Biochemist: The target is a universal stress protein from Secundilactobacillus, with this sequence: MFSHILVPLDGSDNSKSALKVAIRISRYFGSTLTLIAVIDRTRMTLAAGNVPMDIQSEMRERAASIIDEGKKMAEEAGIDAKTIVEDGAPKNVIVDTANKKDFDLVVIGKSGVDAFNRLLIGSTTAYVVRHANVQVLVVNAEEKHK

The starting design is a 69-residue minibinder of three helices: SSKEELKEVRKEYKKAAEDVDENLSPETLKKLLKVQQKEYMLVLIEKAKKGDKKALKELEEFNANFANQ

Modelled complex:
């Protein structure tokens, strides 16, 4: 049923938990797994104006590290995940990718690194739930067992 | 009231998540997805009742998208 799964990653505990869930679903259904990391320069642009080249390189390296870690997690479960790294606002890039490519499930963390309260749904996740034209599974990191 | 409904849906959500953890299947996964959508909708309703105009707009968008699924 769920043939093509998209997993947004931002390095947060919630996104790693989302990936673990997506791996279980992928193993059960034989789904393809695609990991996406978004380079969000809007936060840097608002604070600093133009983003220097060495900062842009660092942002790309961080996104690549997040993707590499996620790909390794999938590999340990026997899944050769596809990867996407893209510039833009996370909410827009994630929704555009989910709606314009052949995905039928998004598995996303309840909040990301920029949420001040992990118990609340993050603005990126809420936007994706509202605007994705495919099913969206929201995953909360249960680092506390309760 | 929607507050009481939210408490009940959150219990249902916890059970549905446990069911997926114990026995991942098309049925347990679809049930979890439905309960998540209901919980999110009830949260938006509570915010809109408190005068949150952004939540009201988001609720209108969510209902339109949900009806198409």

Where does it sit on the target?

Structural biologist: Its middle helix lies across a hydrophobic patch formed by target F2, I25, F29 and L137. Its first helix reaches target R24, and its third meets target V129 and R130. All structures and binding effects here are computed, not measured.

Biochemist: We take that as the working design. How does the binder edit E58→M affect recognition of the target?

Structural biologist: Predicted recognition suffers badly. E58 lies against target R130 and forms a salt bridge with it. Methionine cannot pair with that positive charge, which may be why this design has no reliable placement on the target.

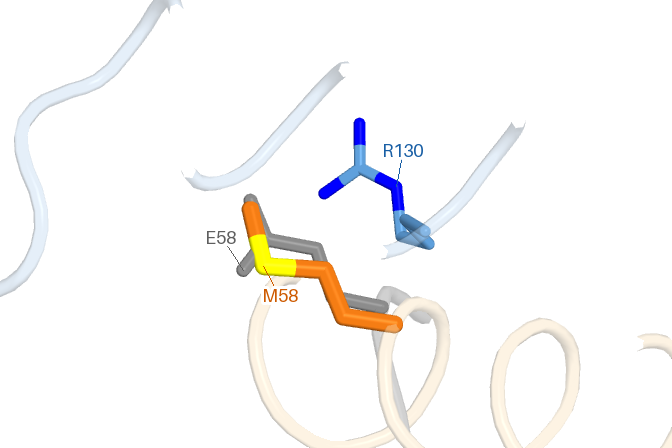
Binder E58→M beside target R130, with the old side chain gray, the new one orange and target residues blue. These views use one predicted model apiece and draw its polar contacts as dashes; some don't hold up in repeat predictions, and the text doesn't count them.

Biochemist: Is binding lower or higher after D21→F with E58→M?

Structural biologist: Much lower, in the prediction. D21 forms a salt bridge with target R24, so this design removes an acidic partner from both target R24 and R130. No convincing complex emerges.

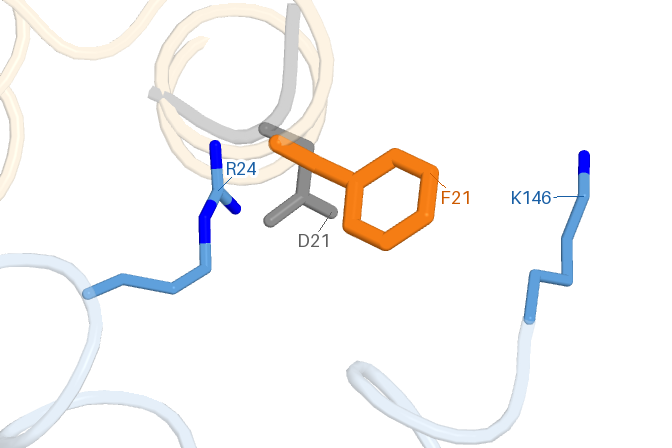
Binder D21→F with target R24 and K146.

Biochemist: Is P26→A with E58→M likely to hurt the interaction?

Structural biologist: Yes, it is predicted to hurt. P26 starts the middle helix and rests on target Y28 and F29. The setback is milder than with E58→M alone, but the binder's position is too uncertain to show what alanine does. The working design stays unchanged.

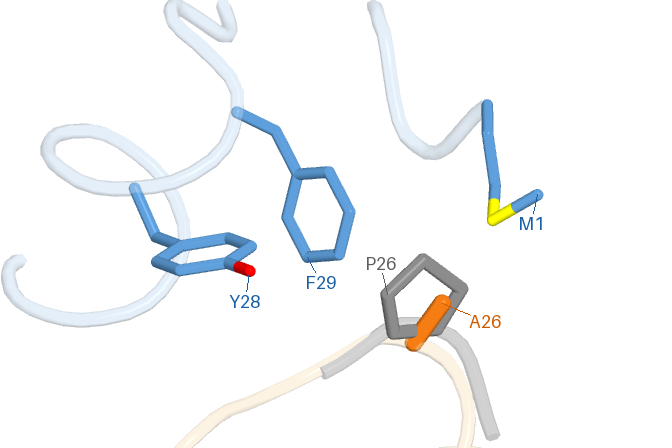
Binder P26→A with target M1, Y28 and F29.

Biochemist: Does a design with P26→R and Q36→F hold on as well as before?

Structural biologist: No, its predicted hold is far weaker, with no settled binding mode. Q36 hydrogen-bonds to the backbone of target V138, which a phenylalanine side chain cannot do, while arginine brings charge to proline's aromatic surroundings. Either could be responsible.

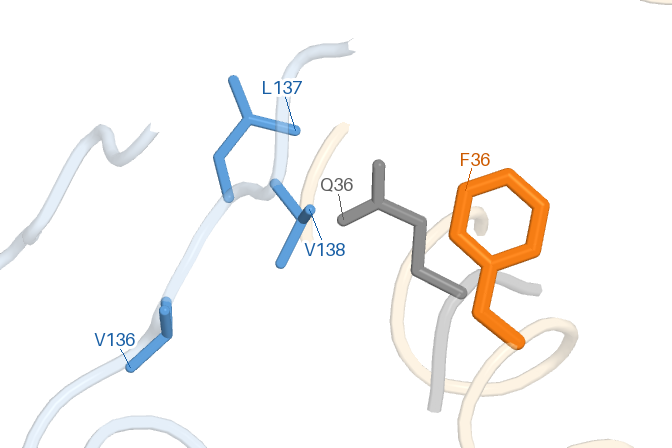
Binder Q36→F, overlaid on the earlier design's pose, with target V136, L137 and V138.

Biochemist: Is V20→Q with Q36→F enhancing, neutral or detrimental for affinity?

Structural biologist: Strongly detrimental, as computed, and the binder cannot be placed reliably. V20 bonds to target R24 through its backbone, which glutamine could in principle preserve. Suspicion falls on Q36→F, shared with the previous design, though neither design isolates it.

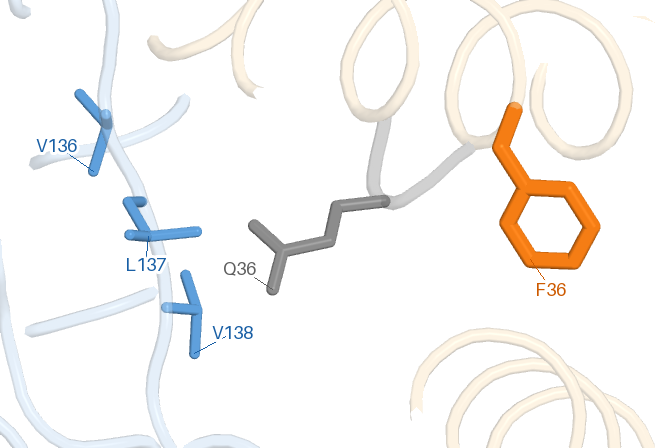
Binder Q36→F near target V136, L137 and V138, superimposed on the earlier design's pose.

Biochemist: How would binding shift with D21→F and K38→R?

Structural biologist: It is predicted to strengthen, and this becomes the working design. F21 keeps the backbone hydrogen bond to target R24 but gives up the salt bridge. Position 38, on the middle helix, makes no lasting target contact before or after, so the contacts leave the gain unexplained.

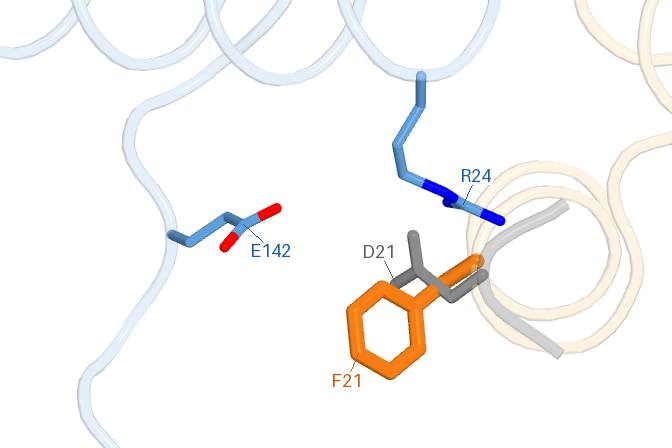
Binder D21→F with target R24 and E142.

Biochemist: What do the reversal F21→D and the edit P26→A do to recognition?

Structural biologist: Predicted recognition improves greatly. D21 regains its salt bridge with target R24. Where proline touches target M1, Y28 and F29, alanine touches only F29, and perhaps the smaller residue lets the helix seat better. The working design now differs from the start by P26→A and K38→R.

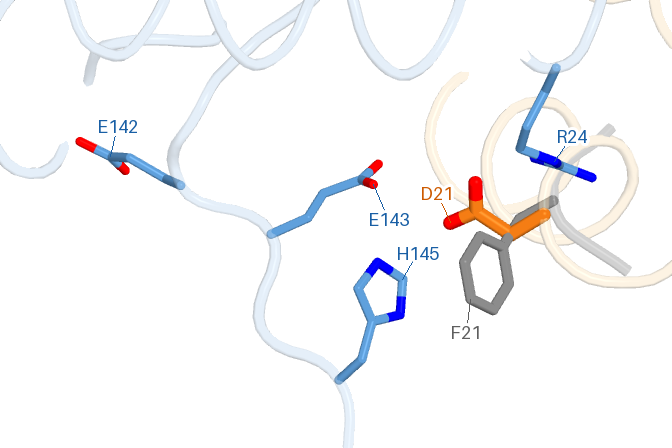
Binder F21→D with target R24, E142, E143 and H145.

Biochemist: Does M41→E leave binding lower or higher?

Structural biologist: Higher, by prediction, so it joins the working design. Neither residue at this middle-helix position keeps in contact with the target. Glutamate may suit a solvent-facing surface or improve the charge balance, but no direct contact accounts for it.

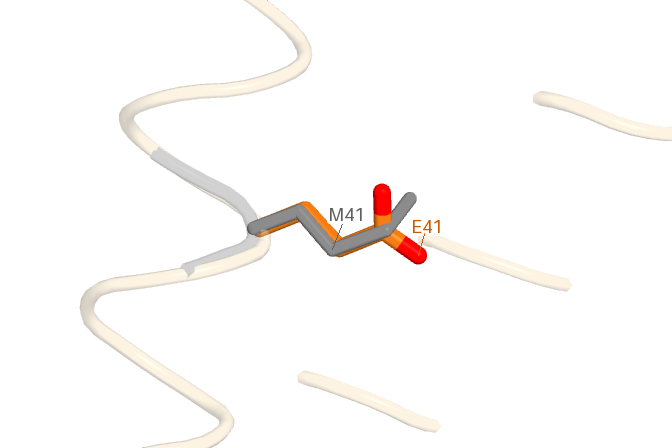
Binder M41→E, with no target residue near enough to draw.

Biochemist: Would Y13→F with E58→Y harm the interaction?

Structural biologist: Yes, the predicted harm is large. Position 13, on the first helix, only grazes the target either way. Y58 still lies against target R130 but loses the salt bridge, a plausible cause. Elsewhere, binder Q36 gains a bond to the backbone of target V136, while binder L29, Q37 and Y40 lose contact with target L137, Q135 and A126, respectively.

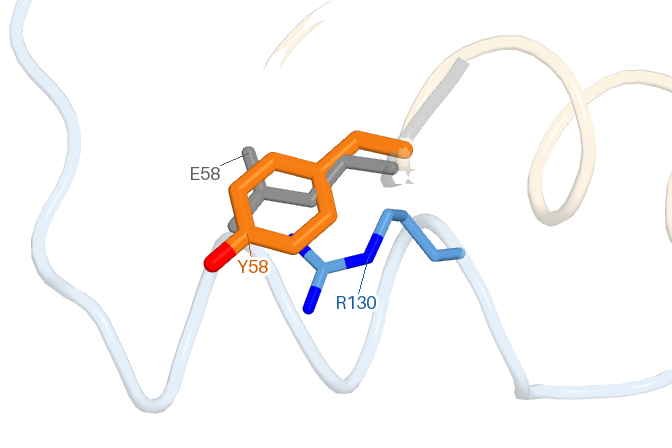
Binder E58→Y with target R130.

Biochemist: With S25→R and L29→K, does the binder keep its hold?

Structural biologist: No, it is expected to hold far less well, and its placement becomes uncertain. S25, in a loop, only brushes target Y28 and F29, whereas L29 nestles among target F2, I25 and L137. Putting lysine's charge into that hydrophobic patch seems the likelier problem.

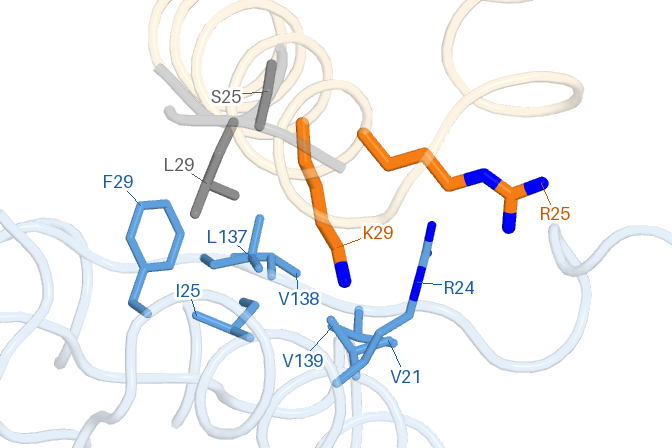
Binder L29→K and S25→R, overlaid on the earlier design's pose, with target V21, R24, I25, F29, L137, V138 and V139.

Biochemist: How would you classify D21→F alone: enhancing, neutral or detrimental?

Structural biologist: About neutral for predicted affinity, so D21 stays. Both residues bond to target R24 through their backbone, and the aspartate's salt bridge is not evident in this comparison. Phenylalanine adds contact with target K146 to no clear benefit. This hints that K38→R and P26→A drive the earlier gains, although the surrounding sequence differs.

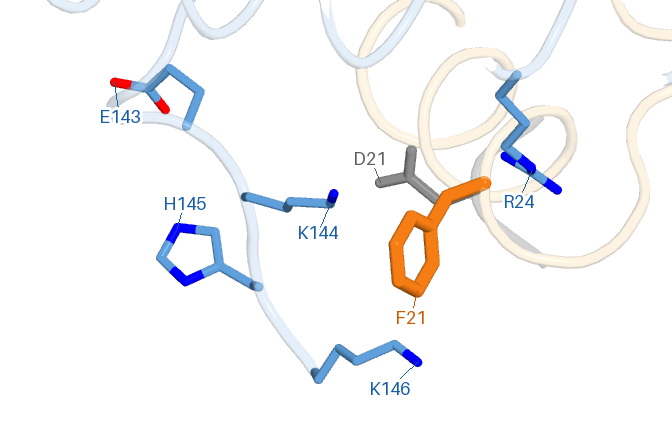
Binder D21→F with target R24, E143, K144, H145 and K146.

Biochemist: Which way would binding move with A48→V and E58→M?

Structural biologist: It is predicted to weaken sharply. Position 48 has no persistent target contact as either residue. M58 touches target R130 without the salt bridge, and binder E61 gains packing against that arginine as binder F62 loses it. As with tyrosine, packing at 58 seems a poor substitute for charge.

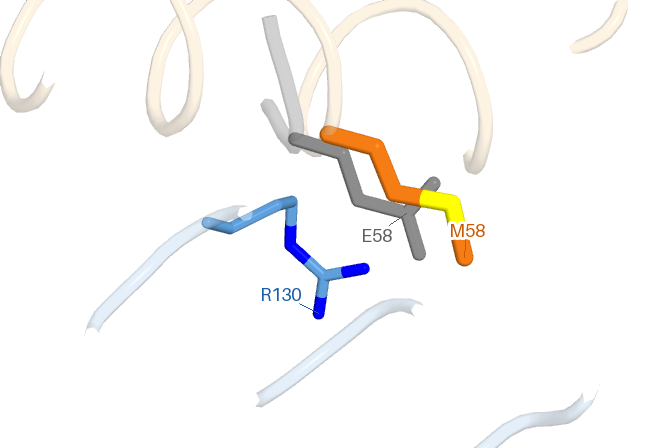
Binder E58→M with target R130.

Biochemist: What is the effect of Y40→A on recognition?

Structural biologist: Modelled recognition suffers greatly. From the middle helix, Y40 lies against target I121, A126, V129 and R130 and hydrogen-bonds to that arginine. Alanine keeps none of this, and the salt bridge from binder E61 to target R130 also disappears. The tyrosine probably both covers hydrophobic surface and positions the arginine for other partners.

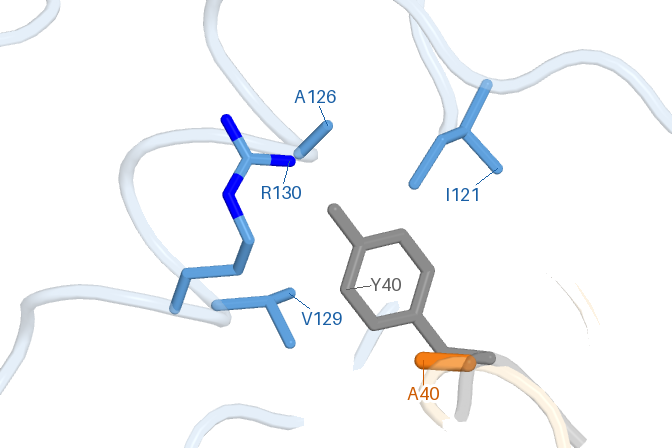
Binder Y40→A with target I121, A126, V129 and R130.

Biochemist: Is binding higher or lower with E18→Y and E61→T?

Structural biologist: Far lower, as modelled. Position 18 makes no stable target contact either way. E61, on the third helix, forms a salt bridge with target R130 and a hydrogen bond with target H131, and threonine keeps neither. Binder L29 and L33 also lose some packing, so the disturbance appears to spread.

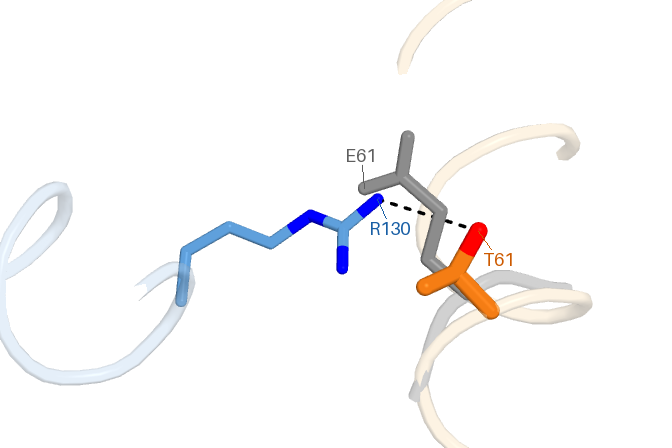
Binder E61→T with target R130, the old binder superimposed on the new pose.

Biochemist: Are L33→A and N65→E together likely to hurt?

Structural biologist: Yes, severely, according to the prediction, which yields no dependable complex. L33 fills space among target F2, L105, Q135 and L137, where alanine would probably leave a gap. N65 hydrogen-bonds to the backbone of target R130 and A132, and glutamate lacks its amide donor. Both losses could matter.

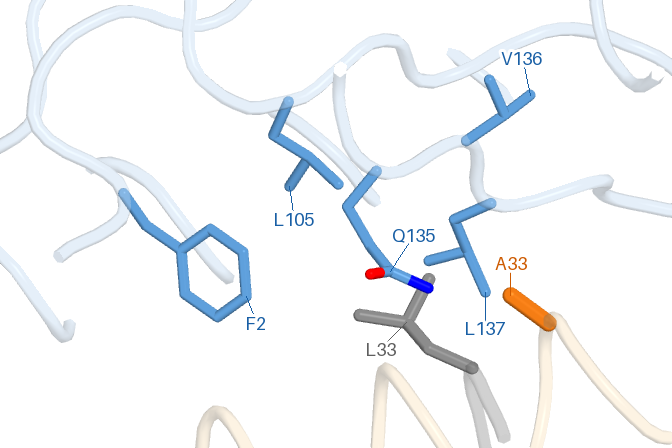
Binder L33→A with target F2, L105, Q135, V136 and L137.

Biochemist: Does the design with Q37→K and F66→Q hold on as well?

Structural biologist: Yes, and it is predicted to hold even better, so both edits enter the working design. K37 preserves glutamine's hydrogen bond to target Q135. F66 has no consistent target contact, and Q66 just skims target V129. Replacing an unused hydrophobic ring may help, but the contacts hardly explain the gain.

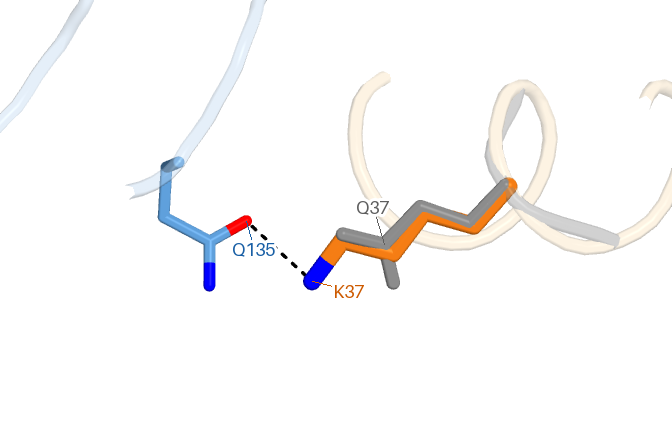
Binder Q37→K with target Q135.

Biochemist: Does L24→Y with E61→H count as enhancing, neutral or detrimental?

Structural biologist: Very detrimental to predicted affinity, with no trustworthy pose. L24, in the loop after the first helix, tucks against target R24, I25 and Y28. Tyrosine may be too bulky there, and histidine lacks the negative charge that E61 offers target R130.

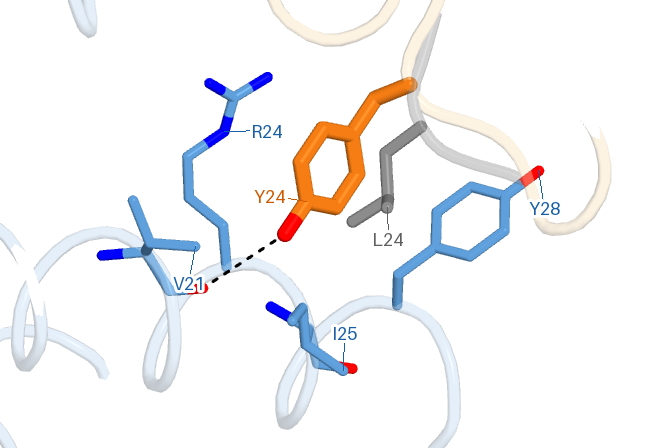
Binder L24→Y with target V21, R24, I25 and Y28.

Biochemist: How would binding shift if the binder took on L24→E and E61→L?

Structural biologist: It is expected to weaken greatly, again without a clear placement. A charge replaces the leucine beside target I25 and Y28, and a hydrocarbon replaces an acidic partner of target R130. Both look mismatched, but their effects cannot be separated.

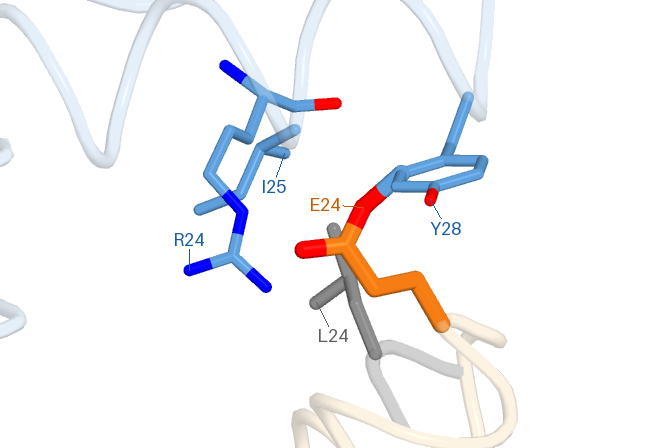
Binder L24→E with target R24, I25 and Y28.

Biochemist: How does recognition respond to Q36→H with E61→D?

Structural biologist: It suffers heavily in the prediction. H36 still touches target V138 but loses the hydrogen bond to its backbone. D61 keeps the charge, yet scarcely reaches target R130 and H131 and forms no salt bridge. Length and geometry appear to matter, and a new hydrogen bond from binder Y13 to target E143 does not compensate.

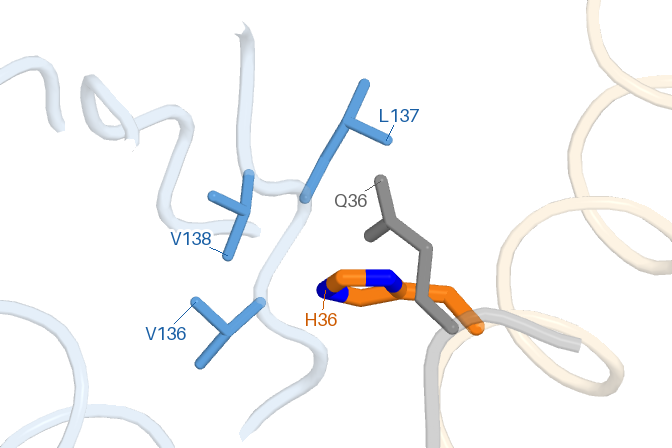
Binder Q36→H with target V136, L137 and V138.

Biochemist: Which design is best overall?

Structural biologist: The one carrying P26→A, Q37→K, K38→R, M41→E and F66→Q. Its predicted binding is far better than the starting design's, and its interface is modelled with confidence. Its sequence is: SSKEELKEVRKEYKKAAEDVDENLSAETLKKLLKVQKREYELVLIEKAKKGDKKALKELEEFNANQANQ

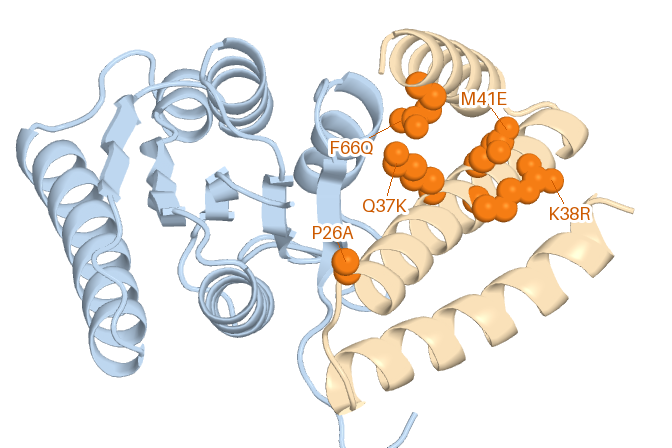
The final complex, with the target pale blue, the binder pale orange and side chains that differ from the start as orange spheres.

Biochemist: So what does this target want from a binder?

Structural biologist: The predictions favor leucines at binder positions 24, 29 and 33 over the hydrophobic patch, and tyrosine at 40 against the target helix bearing R130. They favor glutamates at binder 58 and 61, with the charge and reach to pair with that arginine, and amides at 36 and 65 to bond with the target's backbone. Single edits support binder Y40 and E58, while the case for the others rests on paired edits and contacts.

Predicted gains come from designs that preserve this core and change its surroundings, with alanine at binder position 26 and polar or charged residues at 37, 38, 41 and 66. Binder position 21 accepts aspartate or phenylalanine. The predictions argue against putting charge into the hydrophobic patch, shrinking the side chains that anchor the binder, giving up bonds to the target's backbone, and neutralizing or shortening the acids around target R130.